# Substitutions in a minibinder against an SRPBCC family protein

The target was an SRPBCC family protein from Actinomycetes.

Target sequence: MFASITPTANEIAATRNGDYIVARADVVMDRAFTVDATPVEVWPWLTQLGKGRAGWYLPRSVERFVPRSRRAIRHVEPQFQELAMGDVIPDYGGPHETFTVASVDAPHSLVYRSHRGRTAVSWSITSTEDADGTRIHLRLRLGPVRHTIIARTAGDLVDALTIAGMAAGLRERV

Starting minibinder sequence: DLRRRFLQDALLLAAAYFHIVVDDVGDMLARDPSPESRRRAIEYARRMLPQYDPNLPRLAREYERLARQ

Structure prediction before any mutation:
């Protein structure tokens, strides 16, 4: 599971769109996985991801034990495909938790920005075509963070599980 | 190999329920920020977080069934 979402050293070292949003990140979480489809084929699934939109993807083996009202859709929904800079989309954690689209470069780059109190947040999704399909790299940057040990341990585990589920769920859908 | 897949699914299920509860609590407090609402949200979280636990035996039974095939 975790091996399939492990970034390469080059991916960890790479500069990504939106890195400037959190100039001094106390916590950086990098995840990456490959999907057997082209970036153009994958992109509609990335743009619709999220609360109040398509939902958060999970594989069938898990999803059957999740309440039906919380399961993500299994088709491309046209109404969610026009994502533009400045758009505000819901985030999990309540109706006032949001992400703002900081940049869109279809089908390769999507950057969100947010904050949680004083903590600035950026989340970048980068899609690159390679020999095995599309390589998707996700980077979450947070700063300042008061309890860095907790964030780098428990927070990292939650991020890993969240992305692992989404990766498996996305592979079933594409 | 079935044991590894079971552990992976169990962890994903736990994470899914964590996110559901966090989201529901956020909605409750946004709708009603009163101290009464906060108490109800805490009570809800205490009831719901263990819900992934009853599903864990069901998931285990499914993987045991697959192992016998």
């Amino acid at each position: 599971m975790f091996a399939s979402i492990t970034p390469t050293a080059n991916e960890i070292a790479a500069t990504r769109n939106g890195d400037y949003i959190v100039a001094r990140a106390d916590v950086v979480m990098d995840r990456a996985f490959t999907v057997d489809a082209t970036p153009v084929e994958v992109w509609p699934w990335l743009t619709q991801l999220g609360k109040g939109r398509a939902g958060w993807y999970l594989p069938r083996s898990v999803e059957r034990f999740v309440p039906r009202s919380r399961r993500a859709i299994r088709h491309v929904e046209p109404q969610f495909q026009e994502l533009a800079m400045g758009d505000v989309i819901p985030d999990y954690g309540g109706p006032h938790e949001t992400f703002t689209v900081a940049s869109v470069d279809a089908p390769h780059s999507l950057v969100y920005r947010s904050h949680r109190g004083r903590t600035a947040v950026s989340w970048s999704i980068t899609s690159t075509e390679d020999a095995d399909g599309t390589r998707i790299h996700l980077r979450l940057r947070l700063g300042p963070v008061r309890h860095t040990i907790i964030a780098r341990t428990a927070g990292d585990l939650v991020d890993a599980l969240t992305i692992a589920g989404m990766a498996a769920g996305l592979r079933e859908r594409v | 190999d079935l044991r590894r897949r079971f552990l992976q699914d169990a962890l994903l299920l736990a994470a899914a329920y964590f996110h559901i509860v966090v989201d529901d609590v956020g909605d409750m407090l946004a709708r009603d920020p009163s101290p009464e609402s906060r108490r109800r949200a805490i009570e809800y979280a205490r009831r719901m977080l263990p819900q992934y636990d009853p599903n864990l035996p069901r998931l285990a039974r499914e993987y045991e069934r697959l192992a016998r095939q």

Every structure here was modelled, and every effect on binding was predicted from those models rather than measured.

## Around the target's Phe65 and N-terminus

The first design combined N55Q+E62V in the binder's second helix, and provided both were present, the hold on the target was predicted to tighten. Gln55 lay against the target's Phe65, as Asn55 had. Glu62 had formed a salt bridge with the target's Arg64, whereas Val62 only grazed Arg64 and Phe65. Farther away, the binder's Gln8 and Leu12 left the target's Met1, with Gln8 settling on neighbouring Phe2. The salt bridge was apparently dispensable, but the contacts did not explain the gain. Both substitutions entered the baseline, the best design so far.

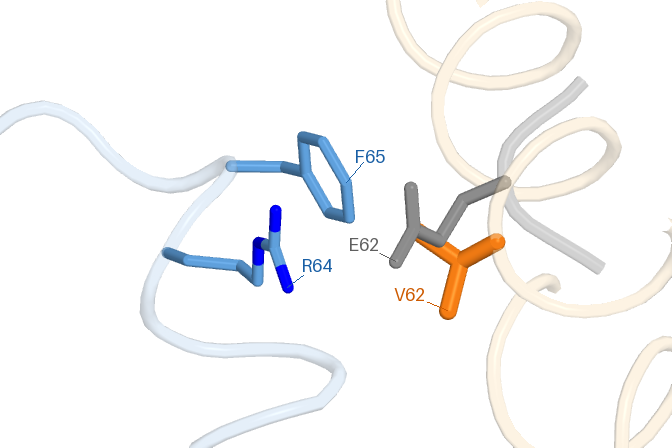
E62V beside the target's Arg64 and Phe65, with the old side chain in gray, the new one in orange and target residues in blue. Each close-up shows one of several predicted models, with close polar atoms joined by dashes; the description keeps to bonds found in a majority of the models.

Next came Y17Q in the first helix, which the model suggested hindered recognition of the target. Tyr17 had hydrogen-bonded to the backbone of the target's Phe65 and rested against its Pro67, while Gln17 found no lasting contact. Glutamine can donate a hydrogen bond too, but it probably lacked the reach and the flat ring that suited this spot beside a proline. Tyr17 stayed.

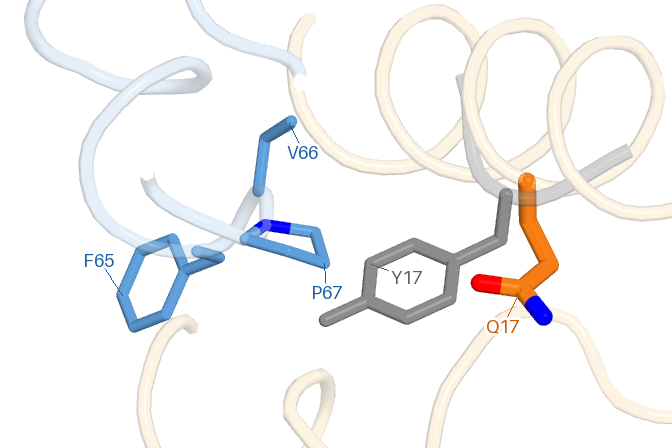
Y17Q with the target's Phe65, Val66 and Pro67.

The L11Q+R58V variant showed poorer predicted binding and was dropped. In the first helix, Leu11 had only brushed the target's Met1 and Leu161, and Gln11 sat more firmly on Met1. In the second, Arg58 had lain against the target's Phe65, which Val58 no longer reached. The binder's Asp27 also lost its salt bridge to the target's Lys51 and its contact with Pro95. Taking a long side chain off the aromatic ring was a plausible cost, though neither substitution was tried alone.

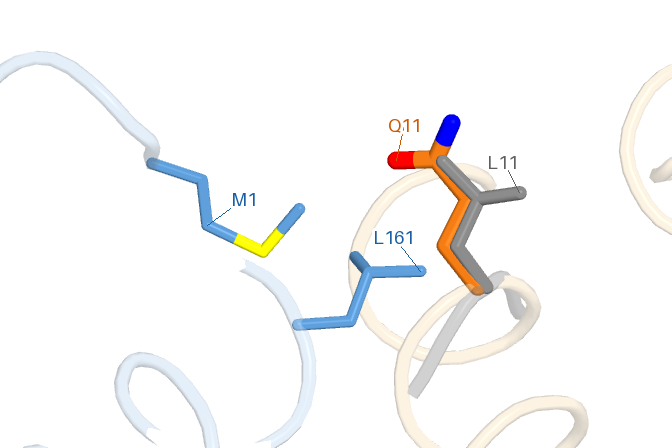
L11Q with the target's Met1 and Leu161.

## The target's loop at Pro95

A30G, toward the end of the first helix, was rated by the model as probably a better binder. Ala30 had rested on the target's Pro95, whereas Gly30 only skimmed Pro95 and His96. Its neighbours made new contacts: the binder's Asp27 met the target's Gly94, and its Arg31 met Pro95, although its Asp23 stopped packing against the target's Lys51. Glycine usually costs a helix some stability, but removing the methyl group may have let this stretch fit the loop more closely. Gly30 was carried forward.

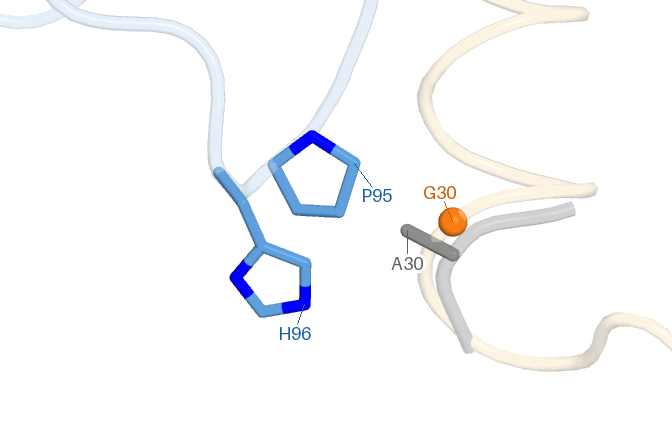
A30G with the target's Pro95 and His96.

With D27E+P54R, the computed affinity rose. Glu27 did what Asp27 had done, pairing with the target's Lys51 and lying along Gly94 and Pro95. Position 54, in the second helix, had no consistent contact as either proline or arginine. The binder's Asp23, however, gained a salt bridge to the target's Arg70. A longer acid might have eased the fit, or losing a proline might have steadied the helix, and this design could not separate the two. Both joined the baseline.

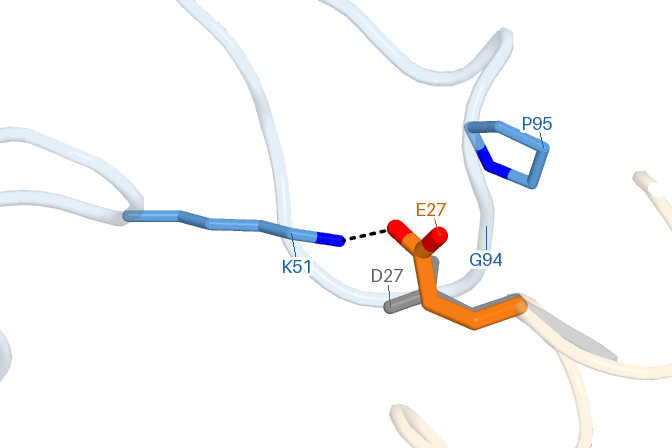
D27E with the target's Lys51, Gly94 and Pro95.

## The target's N-terminus and the helix bearing Leu161

The Q8L+L12I variant, altered early in the first helix, seemed in the model to bind about as strongly as the baseline. Gln8 and Leu12 had by then returned to the target's Met1, and Leu8 kept that contact and added Phe2. Ile12 retained the target's Val62, Ala164 and Gly165 but gave up Met1 and Leu161, the latter now met by the binder's Leu11. The binder's Arg65 also came near the like-charged target Arg64. Hydrophobic contact appeared merely redistributed, and the pair was not kept.

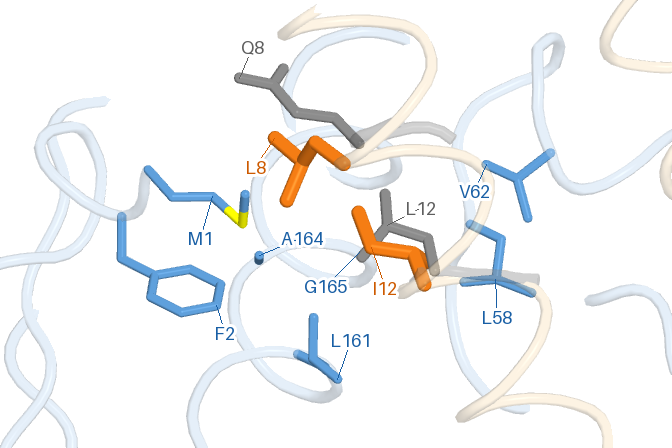
Q8L+L12I among the target's Met1, Phe2, Val62, Leu161, Ala164 and Gly165.

With A15N in place, midway along the first helix, the binder's hold was expected to stay the same. Asn15 kept alanine's contact with the target's Leu161 and added a hydrogen bond to Thr162. An amide must shed water to make such a bond, which may have cancelled the benefit. Ala15 remained.

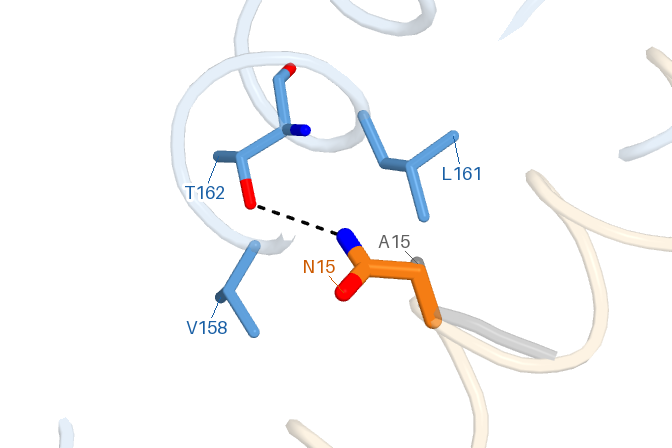
A15N with the target's Val158, Leu161 and Thr162.

For Q8E, the model suggested no effect on recognition. Glu8 lay against the target's Met1, as Gln8 had, and also hydrogen-bonded to its backbone. Chain ends tend to be mobile and well solvated, so a bond there was perhaps worth little. The baseline kept Gln8.

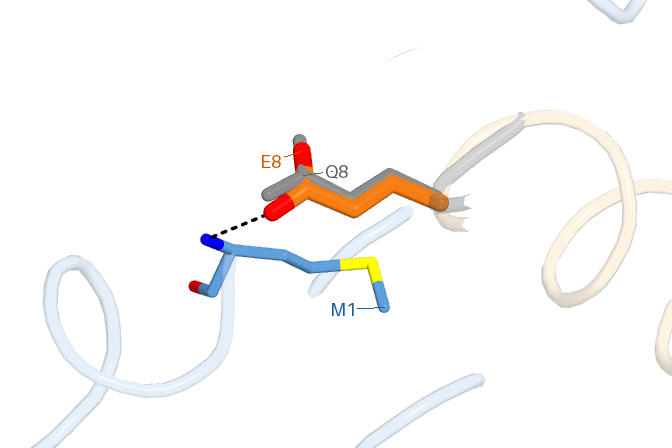
Q8E with the target's Met1.

The A15N+H19M variant showed unchanged predicted binding and was set aside. Asn15 again touched the target's Leu161 and bonded to Thr162. One helical turn along, His19 had made its own hydrogen bond to that threonine, whereas Met19 made only glancing contact with it and with the target's Val158. Since A15N alone had also been neutral, the histidine's bond seemed unnecessary, at least with Asn15 present.

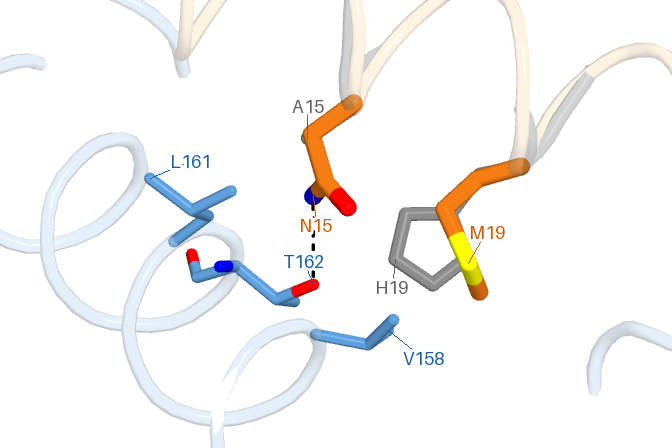
A15N+H19M with the target's Val158, Leu161 and Thr162.

## Around the target's Lys51 and Arg70, and the binder's periphery

L12W+D23M, both in the first helix, came out of the modelling as probably a worse binder. Compared with leucine, Trp12 lost the target's Met1 but added Pro59, Ala168 and a hydrogen bond to the backbone of Leu161. Asp23 had formed salt bridges with the target's Lys51 and Arg70, touched Tyr92 and bonded to the backbone of Gly93. Met23 merely leaned on Lys51 and Tyr92, and the binder's Glu27 slipped off the target's Pro95. Losing that polar network was a likely cost, though the bulky tryptophan could also have strained the fit. Neither was kept.

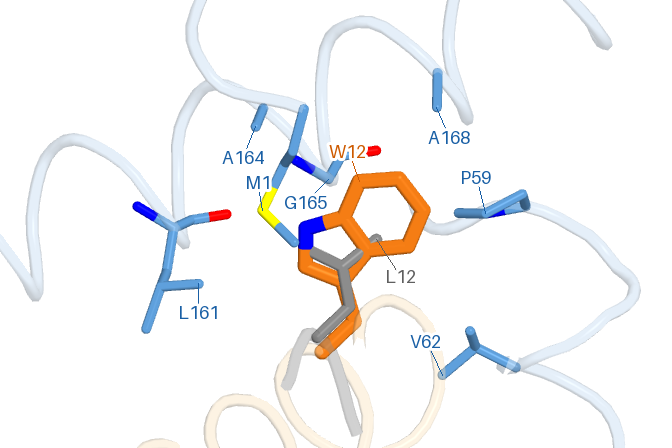
L12W among the target's Met1, Pro59, Val62, Leu161, Ala164, Gly165 and Ala168.

With H19F+D23S, the predicted affinity stayed where it was. Phe19 traded histidine's bond to the target's Thr162 for packing against Val158, which the binder's Phe18 vacated. Ser23 replaced aspartate's network with a hydrogen bond to the target's Lys51, while the binder's Glu27 packed against that lysine and left the target's Gly94. A charge at position 23 was therefore not essential in this setting. A small polar group may have sufficed, or Phe19 may have offset a loss. The baseline did not change.

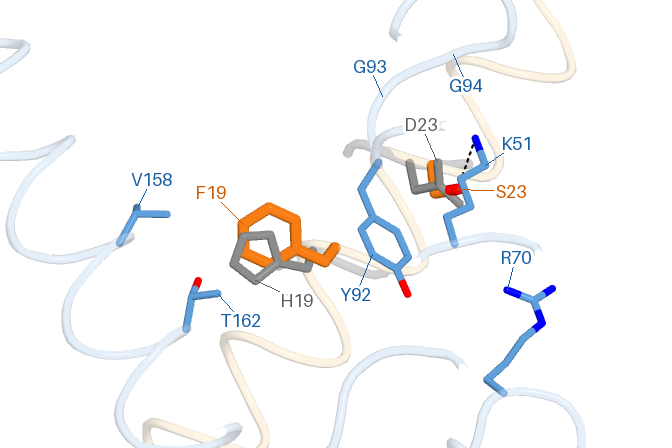
H19F+D23S with the target's Lys51, Arg70, Tyr92, Gly93, Val158 and Thr162.

The E36A variant appeared, by prediction, to bind about as strongly as the baseline. This second-helix position made no persistent contact with the target as either glutamate or alanine, so there was presumably little to gain or lose. Glu36 was retained.

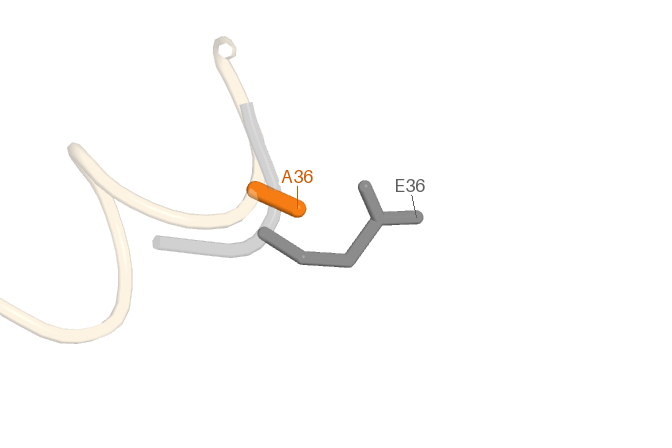
E36A, with no target residue near enough to be drawn.

Given H19M+E27D, the binder's grip was predicted to hold steady. Met19 again gave up the bond to the target's Thr162, and Asp27 matched glutamate's contacts with the target's Lys51, Gly94 and Pro95. The length of the acid seemed to matter little, which hinted that P54R had contributed to the earlier gain, although the accompanying H19M left that uncertain. The pair was not adopted.

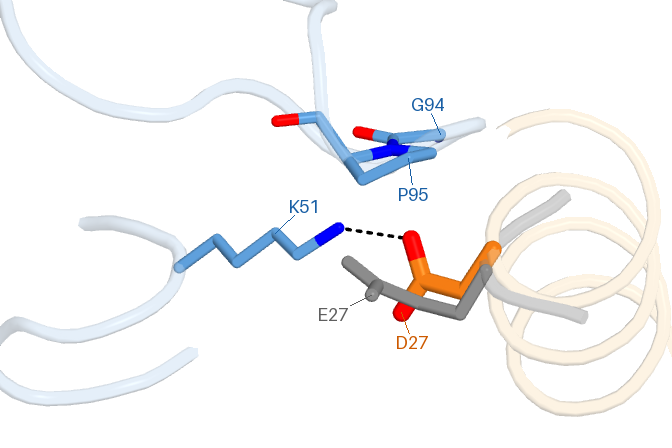
E27D with the target's Lys51, Gly94 and Pro95.

H19M+P50R was computed to be probably a better binder. Met19 once more exchanged the hydrogen bond for a light touch on the target's Val158 and Thr162. Position 50, in the second helix, had no stable contact before or after, and the binder's Asp23 regained its packing against the target's Lys51. Because H19M had brought no gain in its other pairings, P50R was the likelier contributor, perhaps by restoring a backbone hydrogen bond that proline cannot donate. It was never tried alone, however. Both substitutions passed into the baseline.

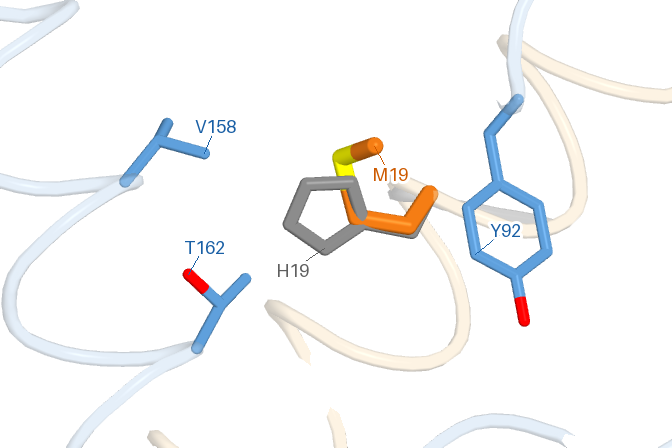
H19M with the target's Tyr92, Val158 and Thr162.

## The surface between the target's Met1, Ser61 and Leu161

When Q8L+L12I was tried on this baseline, the model suggested that recognition was unaffected. As before, Leu8 added the target's Phe2 to Met1, Ile12 let go of the target's Met1 and Leu161, and the binder's Leu11 took up Leu161. The repeat supported the idea that this nonpolar patch accepted more than one aliphatic arrangement. Gln8 and Leu12 stayed.

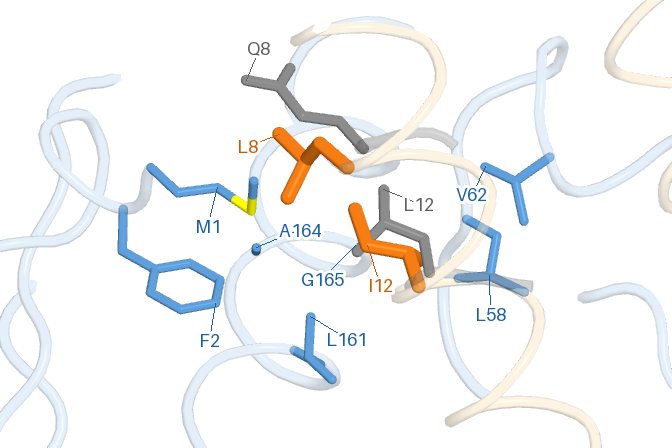
Q8L+L12I with the target's Met1, Phe2, Leu58, Val62, Leu161, Ala164 and Gly165.

The Q8L+A15N variant showed no change in modelled binding. Leu8 remained on the target's Met1, and Asn15 again added a bond to the target's Thr162 while touching Leu161. The binder's Leu7 replaced its Leu12 against Met1, and its Leu11 settled on Leu161. These shifts apparently balanced out, and neither substitution was carried forward.

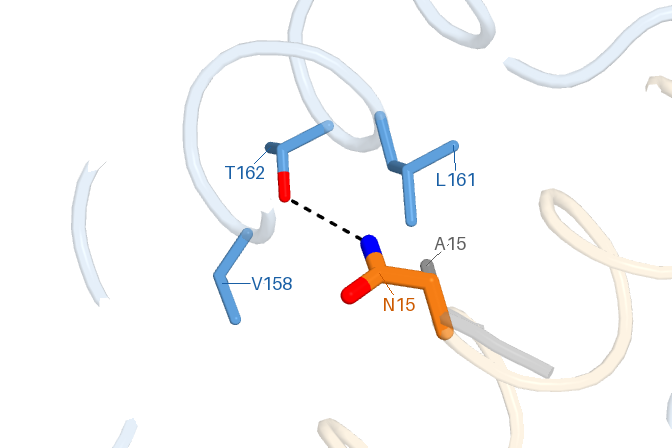
A15N beside the target's Val158, Leu161 and Thr162.

Q8R+Y44H was, by prediction, probably a neutral change. Arg8 kept the contact with the target's Met1 and added a hydrogen bond to Ser61, while the binder's Leu12 picked up the target's Pro59. Neither Tyr44 nor His44, in the second helix, engaged the target consistently. Position 8 had now tolerated nonpolar, acidic and basic side chains, as might be expected at an exposed rim. The baseline stood.

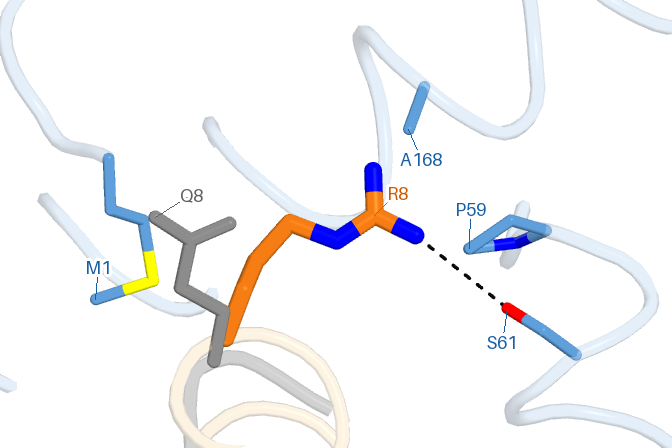
Q8R with the target's Met1, Pro59, Ser61 and Ala168.

## The interface as a whole

The best design was the baseline reached with H19M+P50R, which carried H19M+D27E+A30G+P50R+P54R+N55Q+E62V in all. Its predicted binding was far better than that of the starting design, and its interface was modelled with confidence.

Final sequence: DLRRRFLQDALLLAAAYFMIVVDDVGEMLGRDPSPESRRRAIEYARRMLRQYDRQLPRLARVYERLARQ

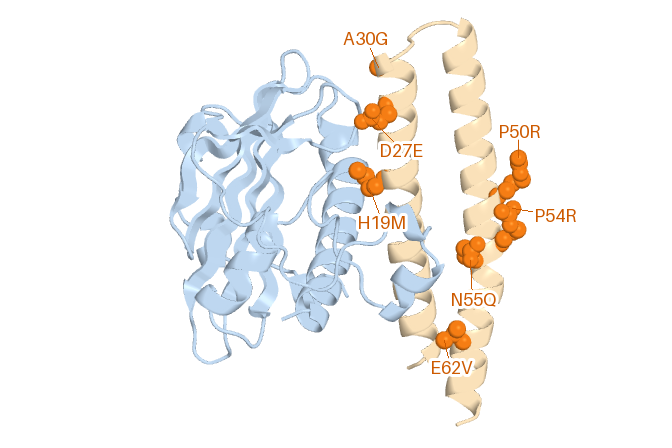
The final complex, with the target in pale blue, the binder in pale orange and side chains that differ from the start as orange spheres.

The predictions favored a first helix that was nonpolar along one stretch and acidic along the next. The binder's Leu12, Leu13, Ala15 and Phe18 covered the surface formed by the target's Val62, Phe65, Val158 and Leu161, with isoleucine also tolerated at position 12 and the binder's Asp9 bonding to the target's Ser61 alongside. Farther on, the binder's Asp23, Asp24 and Glu27 met the target's Lys51 and Arg70. Either acid appeared to serve at position 27, and glycine was preferred to alanine at position 30, beside the target's Pro95.

Around the target's Phe65, the models favored tyrosine at binder position 17, with the long side chains of Gln55, Arg58 and Leu59 packing from the second helix. Both designs that replaced a proline in that helix with arginine were predicted to improve, though each carried another substitution. Extra hydrogen bonds from binder positions 8 and 15 brought no predicted gain, and position 19 did not seem to need one.

The clearest thing to avoid was replacing Tyr17 with glutamine. The predictions also disfavored valine at position 58 together with glutamine at 11, and methionine at 23 together with tryptophan at 12, without showing which member of each pair was responsible.